# Design review: a minibinder for a bacterial response regulator receiver protein

Target sequence: MKSIRKIIVVEDEALTAMNLKLQLARFGYNVSNIVPTGEEAIASIEQENPDLILMDIRLAGMLNGIETARQIQTTHKDLPIIFMTGYTDPELQKQAEQLHPLAYVIKPVNIQELKTIISDACIFRSAK

Starting binder: LRRELEREVERIQRELKAYSKELERVYRAGKLDEDTYLDLRKHARALERRVRAAKGMVERGEYEKARDVLQKVAQQLGKDQAFVAAAAAQ

All structures and effects on binding described here are a model's predictions, plausible but not measured.

## The contact with target Leu15

Round 1 changed Phe83→Leu in binder helix 3, which was computed to be unfavorable relative to the template (the best design so far, here the starting one). Phe83 had rested against target Leu15, a hydrophobic residue on a helix. With leucine, the model could not place the binder reliably, so the new contacts were unknown.

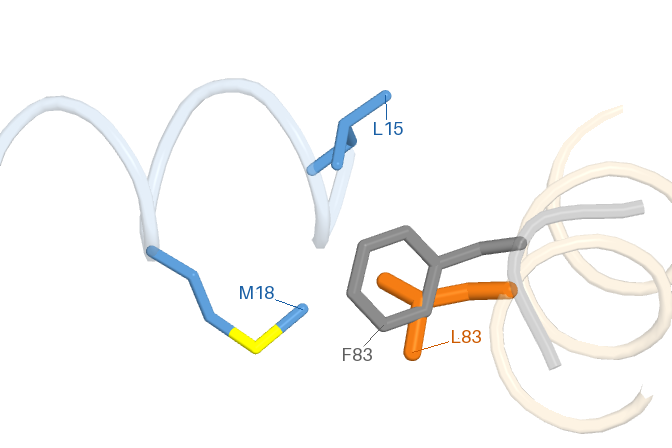
Binder Phe83→Leu near target Leu15 and Met18, with the old side chain in gray, the new one in orange and target residues in blue. Each close-up shows one of several predicted models, with close polar atoms joined by dashes; the discussion ignores those that don't recur across predictions.

Round 2 tried Phe83→Met, also computed to be unfavorable. Methionine is hydrophobic but flexible, and it gave no dependable pose to replace the one with the ring against target Leu15. Hydrophobicity alone seemed insufficient here.

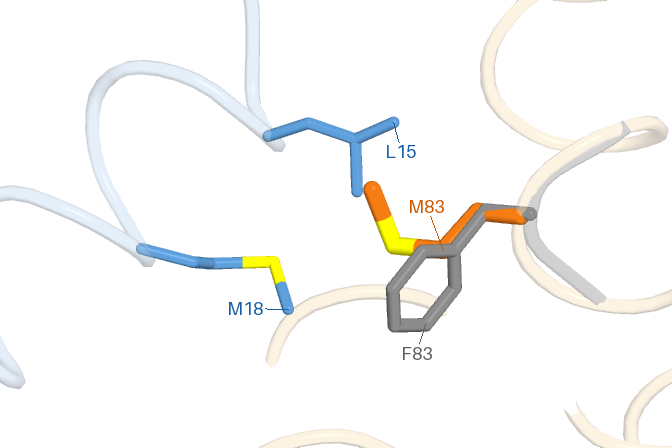
Binder Phe83→Met, laid onto the template's pose, near target Leu15 and Met18.

In round 3, Lys42→Ala in helix 2 and Phe83→Trp were together computed to be unfavorable. Alanine removed the amine that had hydrogen-bonded to target Asn33, while tryptophan enlarged the ring that had met target Leu15. The binder's position became uncertain, and either change could have been responsible.

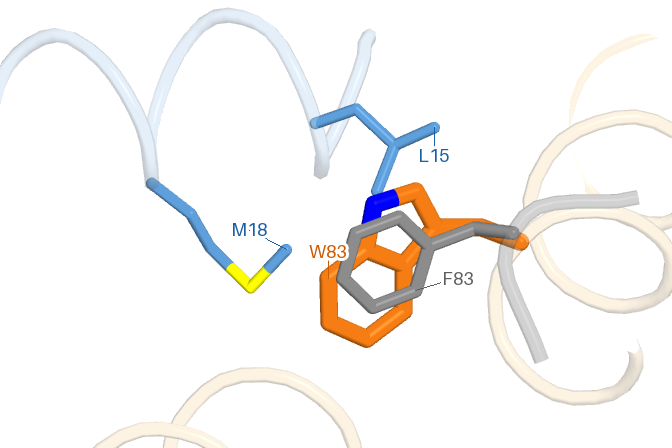
Binder Phe83→Trp beside target Leu15 and Met18.

## Contacts around target Ala60, Ala14 and Lys21

For round 4, Arg50→Tyr in helix 2, the computed effect was unfavorable. Arg50 had lain against Ala60 in a target loop, and the variant had no trustworthy pose. A flexible, positive side chain may suit this acidic neighborhood better than a rigid, neutral ring.

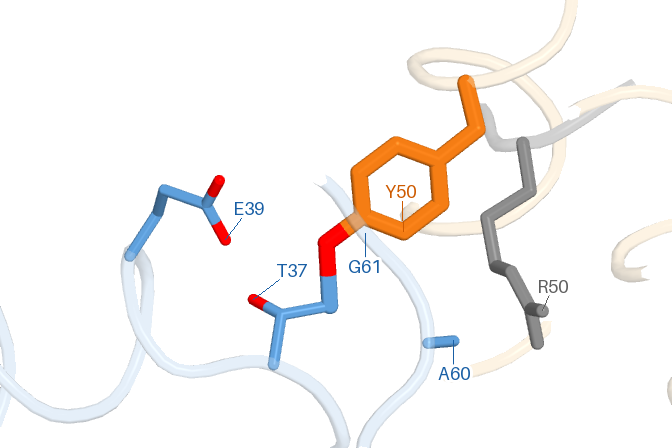
Binder Arg50→Tyr among target Thr37, Glu39, Ala60 and Gly61.

Round 5 introduced Asp80→Met in helix 3. It was computed to be favorable and became the template. The aspartate had only grazed target Ala14 and Leu15, whereas methionine settled against Ala14. Removing a negative charge from beside this nonpolar patch was a plausible source of the gain.

Other contacts shifted too. Binder Lys42 gained a hydrogen bond to the backbone of target Ile34 and contact with target Pro36, and binder His43 bonded to the backbone of target Glu11. Binder Asp35 lost its salt bridge to target Lys21, binder Thr36 left target Met18, and binder Gln76 lost its bond to the backbone of target Asp12.

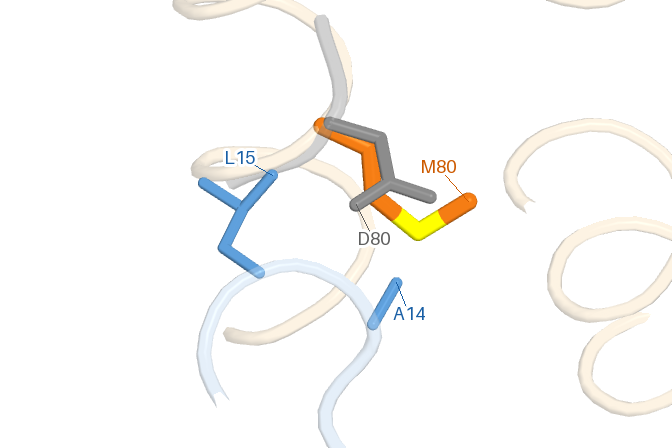
Binder Asp80→Met next to target Ala14 and Leu15.

Asp39→Tyr, in round 6, was computed to be strongly unfavorable. From helix 2, Asp39 had touched target Met18 and formed a salt bridge with target Lys21. Tyrosine removed that charge and added bulk, either of which might explain why the model no longer found a convincing complex.

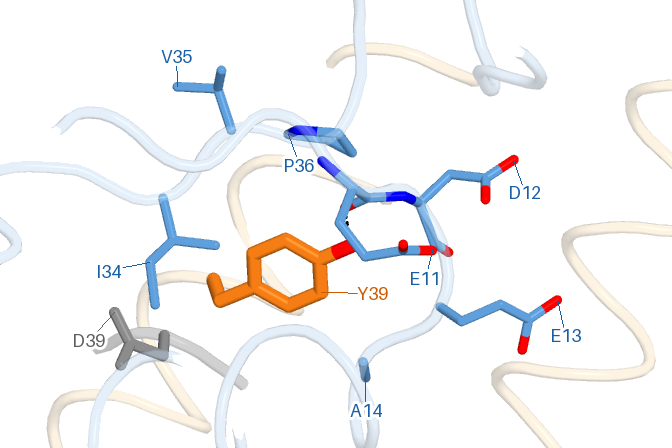
Binder Asp39→Tyr with target Glu11 to Ala14 and Ile34 to Pro36.

Round 7 paired Asp35→Tyr with His43→Trp, both in helix 2, and the combination was computed to be unfavorable. Asp35 had been only marginally in contact with target Lys21. His43 was more involved, bonding to the backbone of target Glu11 and lying against target Asp12 and Ala14. Tryptophan may have fitted poorly, but the pose was unresolved and the two changes were never separated.

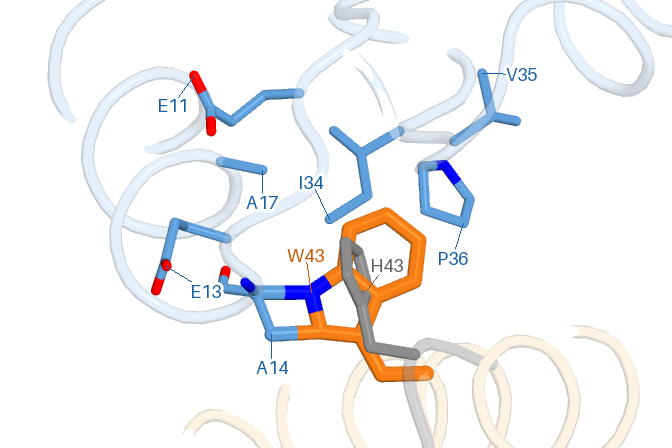
Binder His43→Trp amid target Glu11, Glu13, Ala14, Ala17 and Ile34 to Pro36.

## The surface from target Glu40 to Asp12

Round 8 made the conservative helix 2 change Arg49→Lys, which was computed to be about neutral, so the template stayed. Arginine had formed a salt bridge with target Glu40, while lysine held no consistent contact with the target. That bridge apparently contributed little.

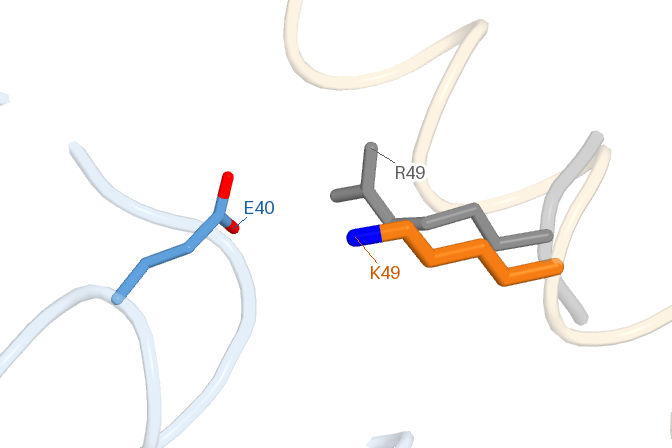
Binder Arg49→Lys opposite target Glu40.

Round 9 combined Ala46→Tyr in helix 2 with Met80→Gln. The pair was computed to be favorable, and both changes entered the template. Alanine had reached only target Pro36. Tyrosine spread across target Asp12, Pro36 and Thr37 and hydrogen-bonded to Asp12, a sensible match for a ring with a polar tip. Gln80, by contrast, merely brushed target Ala14 and Leu15.

Binder Lys42 lost contact with target Pro36, binder His43 lost its bond to the target Glu11 backbone, and binder Arg50 lost a salt bridge it had made with target Asp12 in the previous template. The contacts pointed toward Tyr46 as the source of the gain, though neither change was made alone.

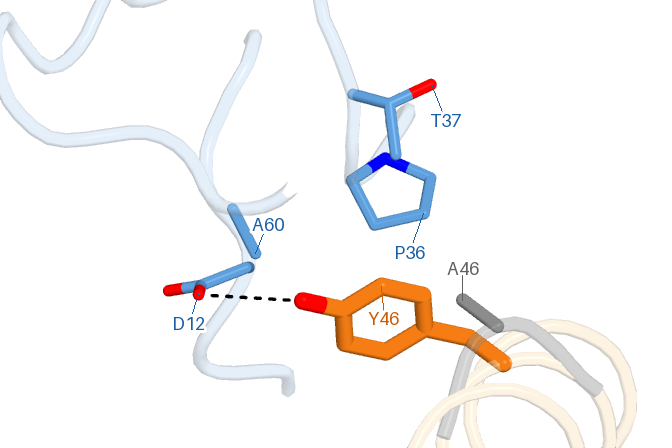
Binder Ala46→Tyr with target Asp12, Pro36, Thr37 and Ala60.

In round 10, Tyr46→Leu with Gln76→Asn was computed to be very unfavorable. Leucine could not reproduce the tyrosine's hydrogen bond to target Asp12, and asparagine shortened a helix 3 side chain that had leaned on target Glu13. No reliable pose emerged to show which mattered more.

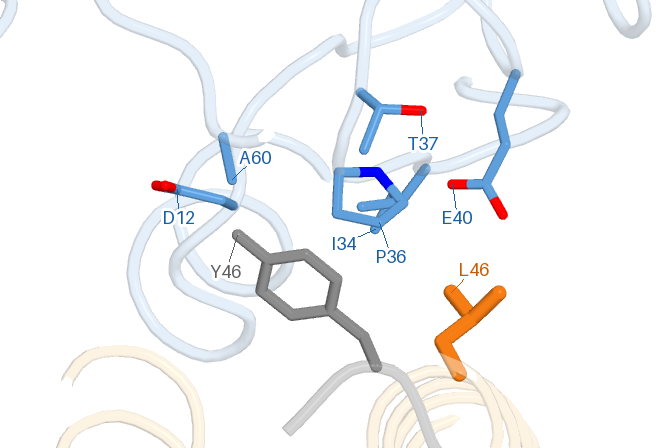
Binder Tyr46→Leu among target Asp12, Ile34, Pro36, Thr37, Glu40 and Ala60.

Round 11 repeated Tyr46→Leu, this time with Lys79→Pro, and was likewise computed to be strongly unfavorable. Lys79 had scarcely reached target Glu13 and Leu15, but proline tends to disrupt helices and could have distorted helix 3. That risk came on top of losing the ring at 46, and the binder's placement was again uncertain.

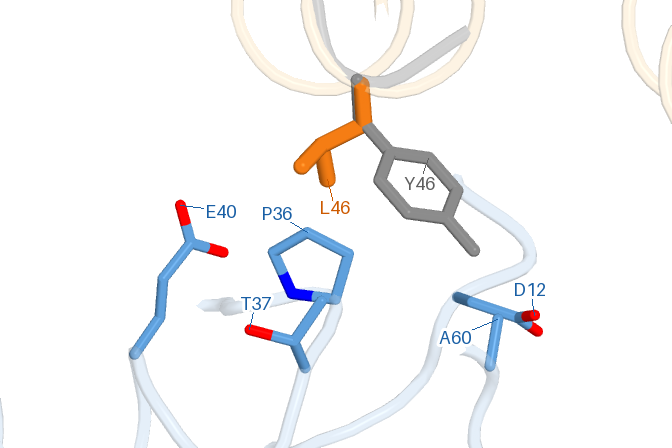
Binder Tyr46→Leu, superimposed on the template's pose, with target Asp12, Pro36, Thr37, Glu40 and Ala60.

Round 12 tested Tyr46→Arg alone, with a markedly unfavorable computed result. Arginine could in principle pair with target Asp12, yet the model produced no credible arrangement. A complementary charge apparently could not replace the ring lying over target Pro36 and Thr37.

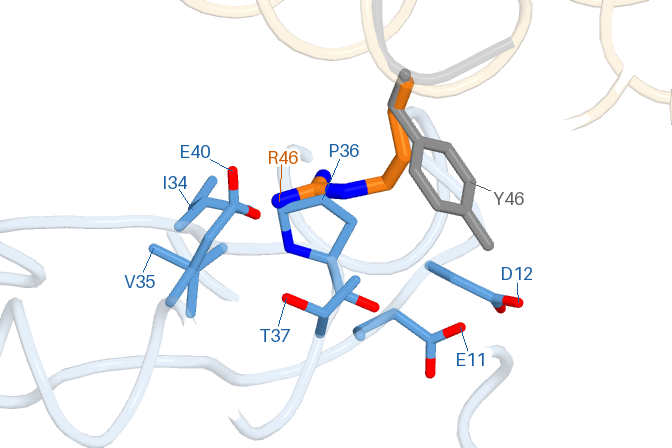
Binder Tyr46→Arg, placed on the template's pose, with target Glu11, Asp12, Ile34 to Thr37 and Glu40.

Tyr46→Gly, in round 13, was also computed to be highly unfavorable. Here the contacts could be read: those with target Asp12, Pro36 and Thr37 vanished, leaving a faint touch on target Ala60. Binder Gln80 gained contact with target Ala14, which did not compensate. Glycine may also weaken the helix, but the replacements at 46 together suggested that tyrosine's combination of ring and hydroxyl mattered.

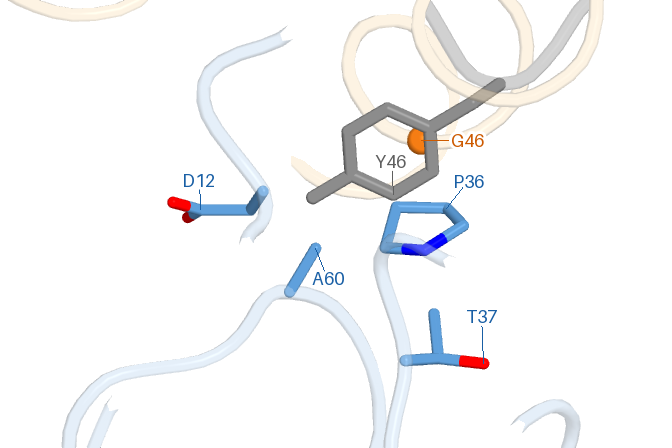
Binder Tyr46→Gly near target Asp12, Pro36, Thr37 and Ala60.

## The target's Ala14 helix and neighboring backbone

Round 14 made the change Phe83→Ser, which was computed to be unfavorable. In this template the ring covered both target Leu15 and Met18. Serine kept only Leu15, although binder Thr36 regained Met18. Taken with the earlier substitutions, this suggested that phenylalanine's size and flat shape suited this hydrophobic pair.

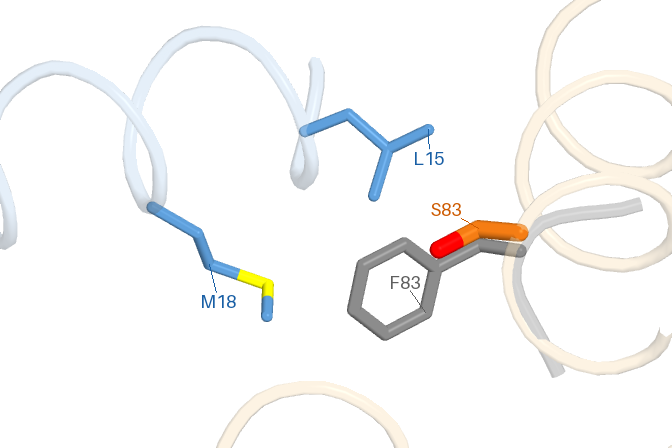
Binder Phe83→Ser facing target Leu15 and Met18.

Round 15 changed His43→Tyr, was computed to be strongly favorable, and supplied the new template. Histidine had been lying against just target Asp12 and Ala14. Tyrosine contacted target Asp12, Glu13, Ala14, Ile34, Val35 and Pro36, and hydrogen-bonded to the backbones of target Glu11 and Val35. Binder Asp39 also gained contact with target Ile34, and binder Gln80 with target Ala14.

The longer side chain seemed to fill the space between the target's Asp12 loop and Val35 strand, with a hydroxyl able to both donate and accept hydrogen bonds. Round 7's tryptophan offered bulk without that hydroxyl, though its partner change clouded the comparison.

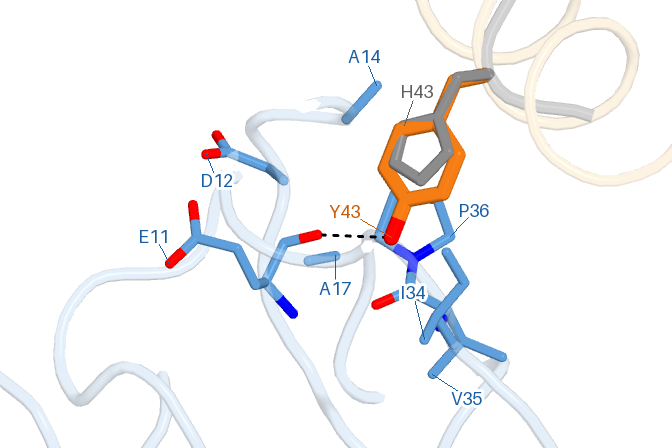
Binder His43→Tyr surrounded by target Glu11, Asp12, Ala14, Ala17 and Ile34 to Pro36.

In round 16, Lys79→Asn and Gln80→Tyr were together computed to make little difference, and neither was kept. Position 79 remained at the fringe of target Glu13 and Leu15. Where glutamine had met only target Ala14, Tyr80 lay against target Glu13, Ala14 and Leu15, and hydrogen-bonded to Glu13 and the Ala14 backbone. However, binder Tyr46 lost its hydrogen bond to target Asp12, which may have offset these additions.

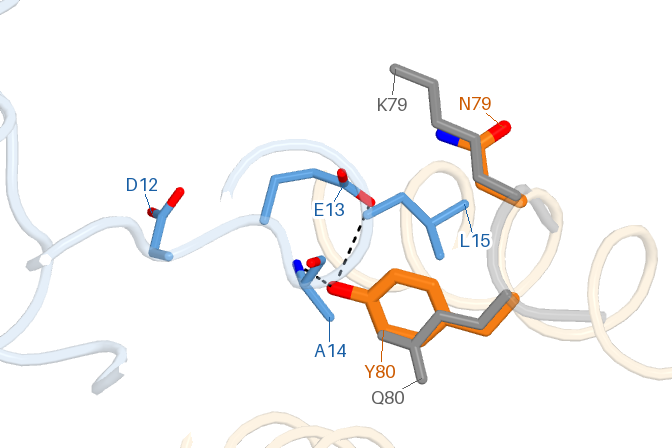
Binder Gln80→Tyr and Lys79→Asn alongside target Asp12, Glu13, Ala14 and Leu15.

## The whole interface

The best design was the round 15 template: LRRELEREVERIQRELKAYSKELERVYRAGKLDEDTYLDLRKYARYLERRVRAAKGMVERGEYEKARDVLQKVAQQLGKQQAFVAAAAAQ

It differed from the start by His43→Tyr, Ala46→Tyr and Asp80→Gln. It was computed to be far more favorable, and its interface was predicted with confidence.

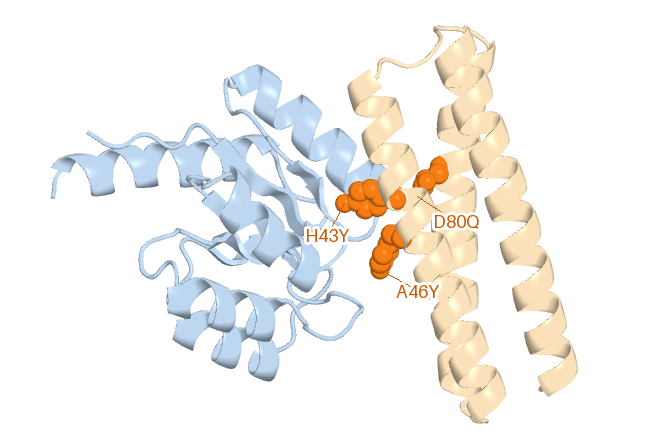
The final complex, with the target in pale blue, the binder in pale orange and the side chains that differ from the start as orange spheres.

## What the predictions favored against this target

The predictions favored two tyrosines on binder helix 2, each combining broad packing with hydrogen bonding. Tyr43 reached the backbone of target Glu11 and Val35, while Tyr46 covered target Pro36 and Thr37 and bonded to target Asp12. On helix 3, Phe83 was preferred over every alternative tried against target Leu15 and Met18.

Around that core, the predictions supported keeping binder Asp39, paired with target Lys21, and binder Arg50, beside target Ala60, although each was compared only with tyrosine. Binder Lys42 bonded to target Asn33 and the Ile34 backbone, but was never changed alone. Binder position 49 tolerated lysine, and position 80 appeared to accept varied uncharged side chains near target Ala14, with methionine computed to be better than aspartate.

The predictions argued against giving up the rings at binder positions 46 and 83, or placing tyrosine at 39 or 50. Proline within helix 3 remained a risk on chemical grounds. Extra contacts at the edge did not necessarily improve predicted binding, and were best judged by whether the central tyrosines kept their hydrogen bonds.